User: The target is an MT0933-like antitoxin protein from Actinomycetes, with this sequence: MGIADSFKEMADKAVDKLGGTDKAKEAVETAGDKVDERTGGKYAGQVDKGQEMARDHLERNRDDRTA

The starting antibody Fv is: VH: QVQLPESGPRLVKPSETLSLTCSVSGESINNYKYYWTWIRQHPGKGLEWIGNIDFSGDTDYSPSLKTRLTISIDTSKNQFYLRLNSATAADTAVYYCARGDGELLLLNLGPDGMDVWGQGTTVTVSS VL: DIVMTQSPLSLPVTPGEPASISCRSSQSLVNIFGENLVDWYLQKPGQSPQLLIYLASNRFSGVPDRFSGSGSGTYFTLKISRVEAEDVGVYYCMQSLQYPPTFGQGTKVEIK

Backbone model:
């Protein structure tokens, strides 16, 4: 599909705009909540997976920088 | 209650710069959850999207206006701005500012809808 | 750019009767969630536009239930089940799937 890619792209933009991984994780959470609100929860499972993959992506990028 | 009054000169001479201000009240524009939009309506015609800007200053511009267009934001004044260089009679219109959903923009899902609009300001480009 | 074509462009109505406005897009307006990225706006005489319907079929807060939206893909309809005098104005569809967002030409609804 493309749901995980959309949240992953959003996560990358949020790191730059909000100034950090923790703020980007918060933005990923609230964006998913927003999608669920407007769709009446119809895609909640897909949104949850997208958020999880985005958070994991953000943590992997943080870990890559520590080497 | 969120409001978006537009202001600026009502008469602009050809070749000069059209400059407008949208003053946002009732909420902060320093908020990643929203984006801020300019739209215009030519006399006796429909609506035309001009461009938008988010809290960080990132913009999207109408391809037909891009070479003459600057949209900017000042979060300390809670305002965003339209500048359209080299004005011609074709730029005569009512100009609106509007609010859209910034979270969905970050997801590349496009705006959900412009749910708050200003009252509009008429700009005439004439000699 | 995605072209939005409205029909009719002028719609004289009698109060109490139904009205229907169509909007056709030059390409599909479906996003990755299966949602149709079409909004409907009403611009009453002398006023700025106001959002009526988003995502093709959802009424915005405060919009009377006599307004309904439907459609998918490239063809969308706004219906007013029983027109009231306050419903006069110009109705616009707008797509927001791709930049630039684009509007239909508008449908002027007026009392005949």
């Amino acid at each position: 599909m493309g749901i995980a890619d959309s949240f992953k792209e959003m996560a990358d933009k949020a790191v730059d705009k909000l100034g950090g991984t923790d703020k980007a994780k918060e933005a990923v959470e609230t964006a998913g909540d927003k999608v669920d609100e407007r769709t009446g929860g119809k895609y909640a499972g897909q949104v949850d997976k997208g958020q999880e993959m985005a958070r994991d992506h953000l943590e992997r990028n943080r870990d890559d920088r520590t080497a | 209650q969120v409001q978006l009054p537009e202001s600026g000169p009502r008469l602009v001479k050809p070749s000069e710069t059209l400059s407008l201000t949208c003053s946002v009240s009732g909420e902060s524009i320093n908020n990643y959850k929203y984006y801020w939009t300019w739209i215009r309506q030519h006399p006796g015609k429909g609506l035309e999207w001009i461009g938008n800007i988010d809290f960080s200053g990132d913009t999207d511009y109408s391809p037909s206006l891009k070479t003459r267009l600057t949209i900017s934001i000042d979060t300390s004044k809670n305002q965003f701005y339209l500048r359209l260089n080299s004005a011609t009679a074709a730029d005569t219109a009512v100009y609106y500012c509007a609010r859209g959903d910034g979270e969905l923009l970050l997801l590349n899902l496009g705006p959900d809808g412009m749910d708050v609009w200003g009252q509009g300001t008429t700009v005439t480009v004439s000699s | 750019d995605i072209v939005m074509t409205q029909s009719p462009l002028s719609l004289p109505v009698t109060p109490g009767e139904p009205a229907s406005i169509s909007c056709r897009s030059s390409q599909s307006l479906v996003n990755i969630f299966g949602e149709n990225l079409v909004d409907w706006y009403l611009q009453k005489p002398g006023q700025s536009p106001q959002l009526l319907i988003y995502l093709a079929s959802n009424r915005f807060s405060g919009v009377p239930d006599r307004f309904s939206g439907s459609g998918s893909g490239t063809y969308f309809t706004l219906k007013i089940s029983r027109v009231e005098a306050e419903d006069v104005g110009v109705y616009y569809c707008m797509q927001s799937l791709q930049y630039p967002p684009t509007f239909g030409q508008g449908t002027k609804v007026e009392i005949k």

Where is the site?

Model: It is mostly helical, mixing hydrophobic residues such as I3, F7, M10, L18 and V35 with basic K17, K34 and R38. Antibody residues are marked heavy or light and numbered sequentially along each chain; unmarked residues are the target's. All structures and outcomes here come from computation, not measurement.

User: What does heavy N108D + light N58R do?

Model: Predicted binding is much stronger, and this mutant becomes the working design. In CDR-L2, light N58 has no stable contact, whereas arginine lies against R38 and hydrogen-bonds to its backbone. In CDR-H3, heavy 108 gives up hydrogen bonds to E9 and K13, while the backbones of heavy L109 and G110 gain bonds to R38. Gripping R38 more fully may explain the gain, though neither swap is isolated.

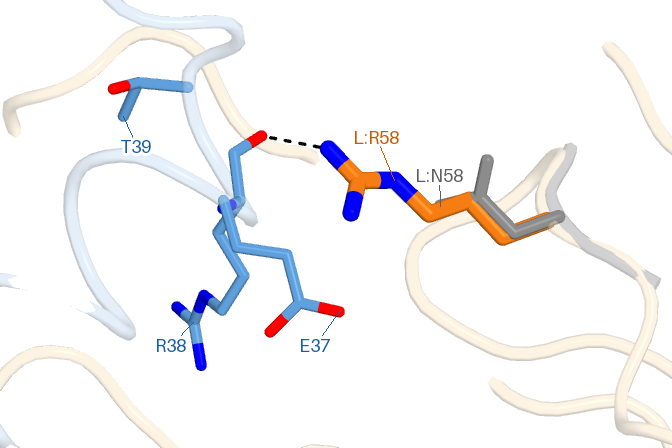
Light N58R near target E37, R38 and T39, with the old side chain gray (overlaid on the new pose), the new one orange and target residues blue. Dashes in these pictures mark polar contacts in a single prediction; some don't hold up in repeat predictions, and the text doesn't count them.

User: And light E35D?

Model: Computed binding goes down sharply. This CDR-L1 position keeps its salt bridge to R38 but stops resting against it, suggesting that glutamate's length matters as well as its charge. Heavy D108 also ends up near the like-charged E9.

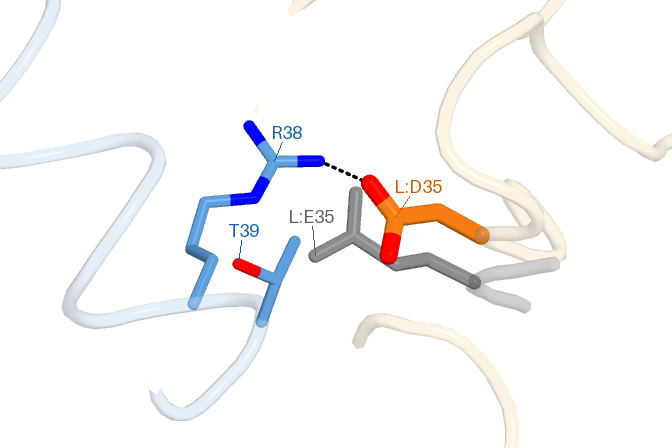
Light E35D beside target R38 and T39.

User: How about heavy Y32F + L106F + L107V + light L37I?

Model: It scores below the working design. Without its hydroxyl, heavy 32 in CDR-H1 loses its hydrogen bond to T30. Heavy F106 takes over the S6, F7 and M10 patch from heavy 107, whose valine only grazes K13. The ring may be a poor substitute for leucine there, but the swaps share the result.

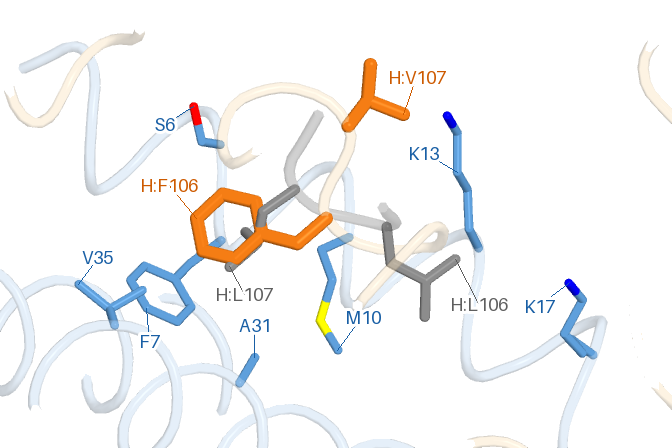
Heavy L106F and L107V near target S6, F7, M10 and K13.

User: What about heavy E103W + L106F + L107A + G110F?

Model: The predicted effect is strongly negative, and the pose shifts. Tryptophan covers T30, A31 and K34 but lacks heavy E103's hydrogen bonds to T30 and the A31 backbone. Heavy A107 leaves its hydrophobic patch to heavy F106, and heavy F110 adds contact with V35. The added bulk apparently cannot make up for what is lost.

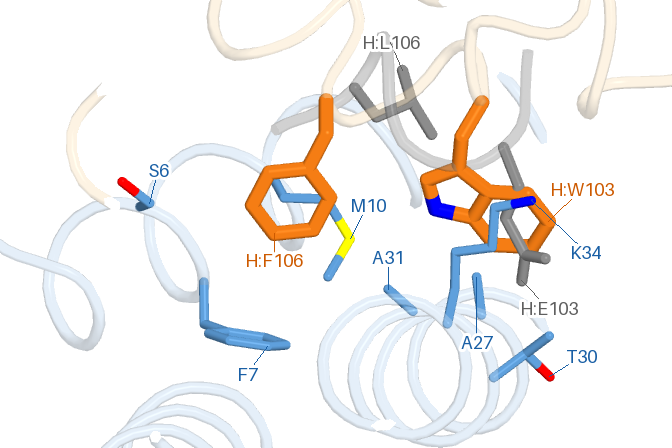
Heavy L106F and E103W near target F7, M10, T30, A31 and K34.

User: What happens with heavy T59A?

Model: It scores above the working design and replaces it. Neither residue at this CDR-H2 position makes lasting contact with the target. Light F33 regains a backbone hydrogen bond to Y43 that the starting antibody has, but any link is indirect.

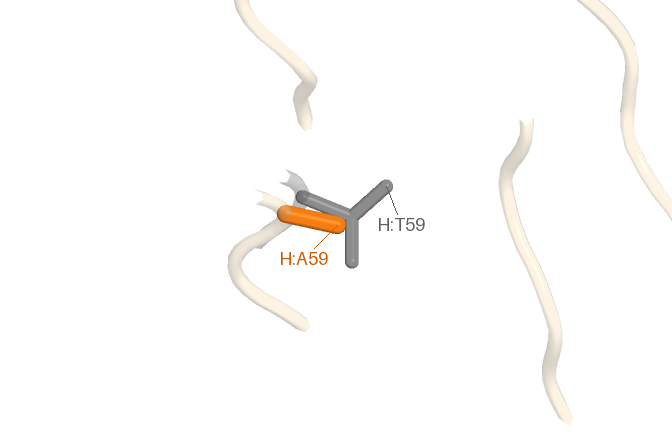
Heavy T59A, with no target residue close enough to draw.

User: And heavy D54N + S56R + L104G + L107M?

Model: This mutant is far inferior by the score, with no reliable pose. The swaps remove the charge of heavy D54, which pairs with K17, and put arginine beside that lysine. They also strip away heavy L104's side chain, which lies across A31, K34, V35 and R38, and alter heavy 107 at F7. Any of these could contribute.

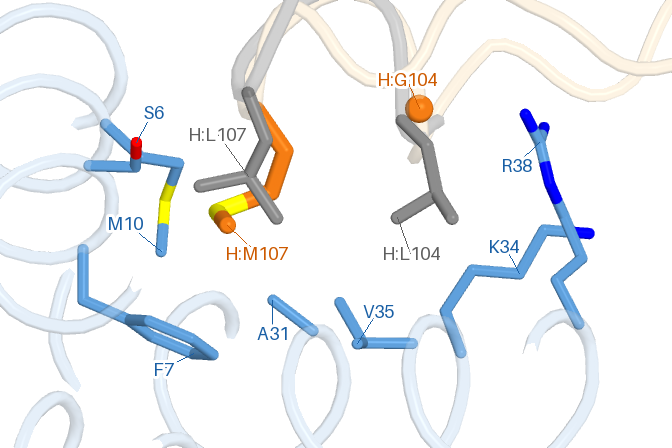
Heavy L107M and L104G with target F7, M10, V35 and R38.

User: How does heavy Y32I + S56K + L104I + P111Y fare?

Model: Predicted binding is much weaker. Heavy I32 loses the T30 hydrogen bond, heavy K56 bonds to K17's backbone, and heavy Y111 finds no partner. Heavy I104 keeps K34 and R38 but loses A31 and V35. The CDR-H3 backbone bonds to R38 disappear too, suggesting a less well seated loop.

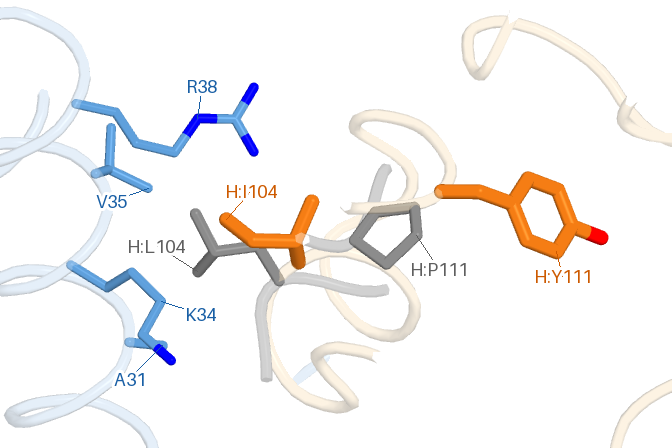
Heavy L104I and P111Y near target A31, K34, V35 and R38.

User: What does light P101L do?

Model: Computed binding falls a long way. Neither side chain at this CDR-L3 position holds the target, yet heavy L109 and G110 lose their bonds to R38, and heavy E103 its bond to A31. In this setting the proline may help position CDR-H3.

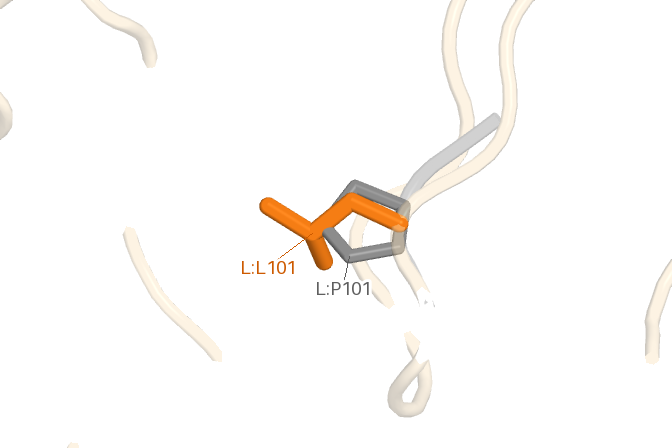
Light P101L, with no target residue within drawing range.

User: And heavy L105W?

Model: It scores far below the working design. Tryptophan reaches K17, which the leucine does not, but heavy L106 loses that contact and heavy E103 loses its A31 bond. The ring may unsettle its CDR-H3 neighbors in this context.

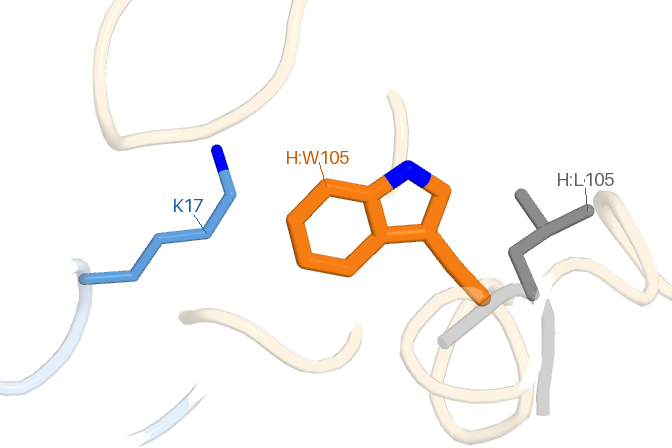
Heavy L105W beside target K17.

User: What about heavy L105W + L109V + light F33L + P101L?

Model: The predicted effect is positive, making this the working design, although heavy L105W and light P101L each score poorly alone. Here neither engages the target, and heavy V109 keeps the backbone bond to R38. Light L33 in CDR-L1 gives up V35 but retains I3, T39 and Y43. Heavy L107 and light I32 gain contact with I3, while heavy L106 leaves K13 and K17. The smaller side chains may allow a closer fit around I3, but the contacts do not fully explain the reversal.

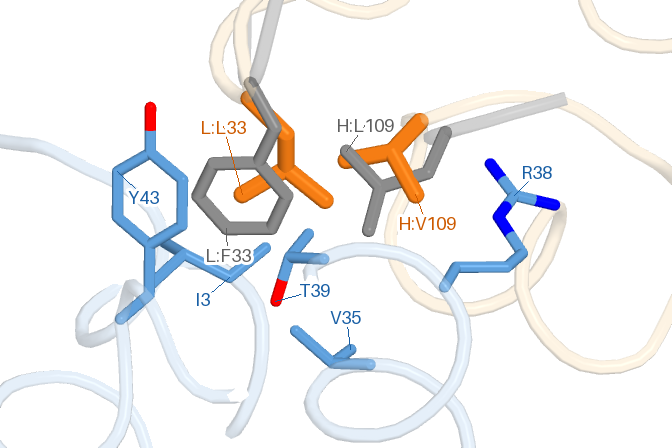
Light F33L and heavy L109V near target I3, V35, R38 and Y43.

User: How about heavy D112T + light I32G + L33F + R58D?

Model: Predicted binding is far weaker, and no dependable pose emerges. Heavy D112 in CDR-H3 forms salt bridges with K34 and R38, which threonine cannot. Light I32's side chain against I3 is also gone, as is light R58's hold on R38, so the cause cannot be singled out.

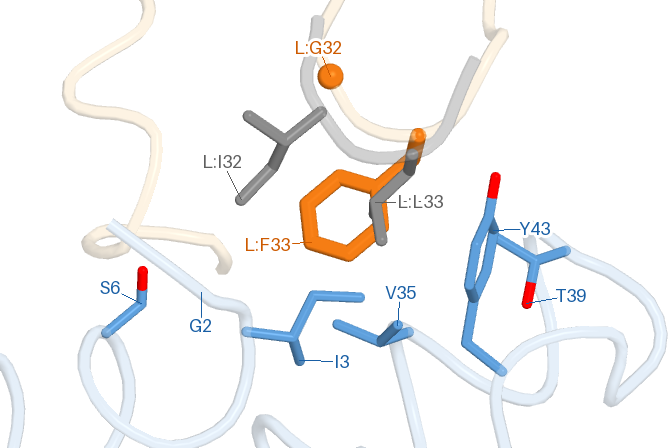
Light L33F and I32G with target I3, V35, T39 and Y43.

User: And heavy L104V + D112H + light I32T + E35K?

Model: The score drops steeply, leaving the pose uncertain. Both acids that pair with R38 are removed, and one becomes a lysine that would likely repel it. Heavy 104 and light 32 also offer less hydrophobic surface.

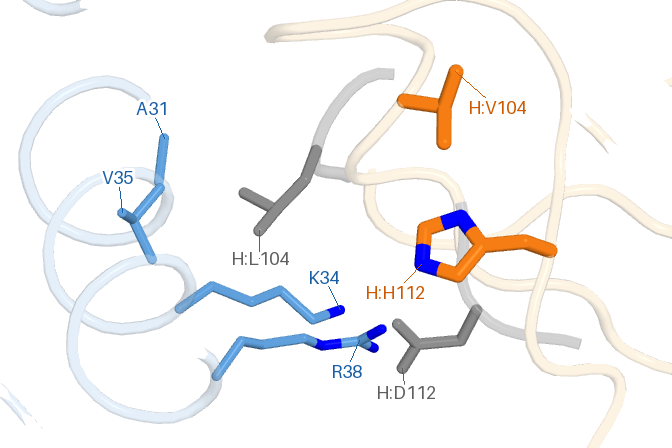
Heavy L104V and D112H with target K34, V35 and R38.

User: What happens with heavy D58N + light E35D?

Model: Computed binding goes down substantially. Neutral heavy N58 in CDR-H2 loses the K17 salt bridge, and heavy S56 lets go of K17 too. Light D35 again keeps only its salt bridge to R38. Since that swap is costly alone in an earlier design, heavy D58N's share is unclear.

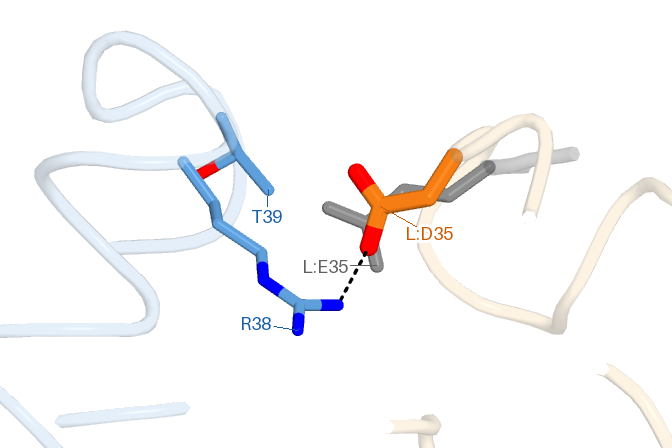
Light E35D next to target R38 and T39.

User: What about heavy L104Y + light I32H + E35Q + R58K?

Model: The predicted effect is heavily negative, with no trustworthy pose. Heavy 104, light 35 and light 58 all surround R38 in the working design, so a bulky ring, a lost charge and a shorter base may together disrupt that arrangement. Histidine also puts a polar ring by I3.

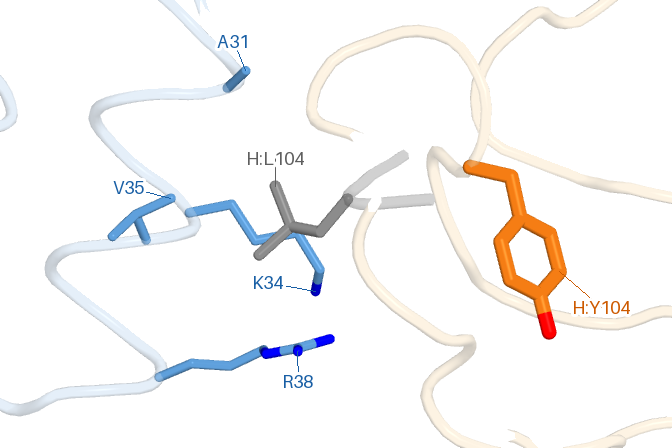
Heavy L104Y, overlaid on the earlier design's pose, with target A31, K34, V35 and R38.

User: And heavy L106K + L107F + light N31D + L33A?

Model: It is greatly inferior by the score, and its placement is unresolved. Lysine brings charge to heavy 106 beside M10, phenylalanine may crowd heavy 107's spot at F7, and alanine shortens light 33's reach toward I3 and Y43. Light N31 only brushes R38 beforehand. These explanations remain tentative.

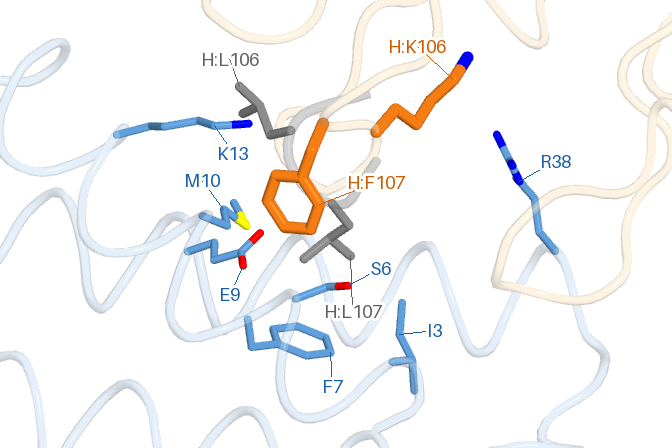
Heavy L107F and L106K, overlaid on the earlier design's pose, with target I3, F7 and M10.

User: What does heavy L106Y do?

Model: Predicted binding is essentially unchanged, so the working design keeps leucine. Tyrosine retains M10 and adds K17, suggesting room for a ring without a clear benefit.

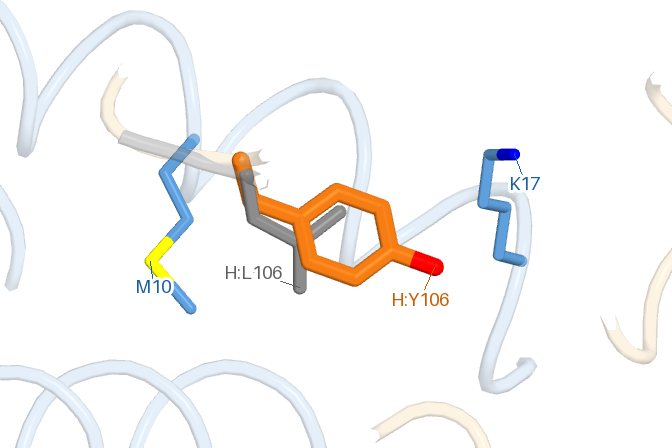
Heavy L106Y beside target M10 and K17.

User: Which design is best overall?

Model: The one carrying heavy T59A + L105W + N108D + L109V + light F33L + N58R + P101L. It scores far above the start, with a confidently predicted interface.

Its sequence is: VH: QVQLPESGPRLVKPSETLSLTCSVSGESINNYKYYWTWIRQHPGKGLEWIGNIDFSGDADYSPSLKTRLTISIDTSKNQFYLRLNSATAADTAVYYCARGDGELWLLDVGPDGMDVWGQGTTVTVSS VL: DIVMTQSPLSLPVTPGEPASISCRSSQSLVNILGENLVDWYLQKPGQSPQLLIYLASRRFSGVPDRFSGSGSGTYFTLKISRVEAEDVGVYYCMQSLQYPLTFGQGTKVEIK

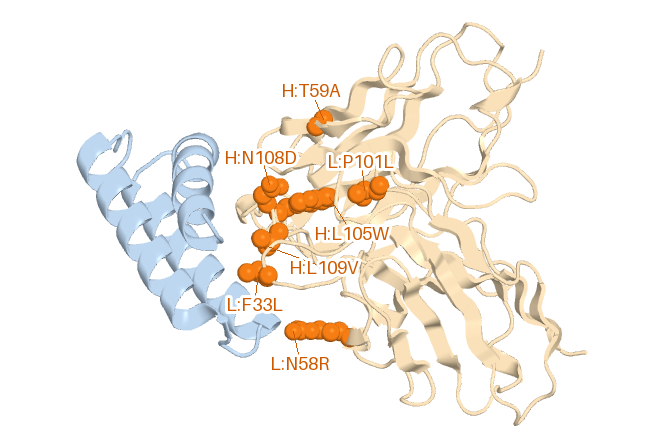
The final complex, with the target pale blue, the antibody pale orange and side chains changed from the start as orange spheres.

User: What does this target want from a binder?

Model: The predictions favor surrounding R38 with glutamate at light 35, aspartate at heavy 112, arginine at light 58 and backbone bonds from heavy 109 and 110. They favor acids facing the lysines, at heavy 54 and 58 for K17 and heavy 101 for K34, with heavy Y32 and E103 bonding to T30. Aliphatic side chains suit the hydrophobic surface: heavy L104 at V35, heavy L107 at F7 and M10, and light I32 and L33 at I3. Heavy 106 accepts leucine or tyrosine.

The predictions discourage shortening light E35 and, on evidence from combined swaps, removing interface acids or replacing heavy L104 and L107. Heavy L105W and light P101L are favored only in combination with heavy L109V and light F33L.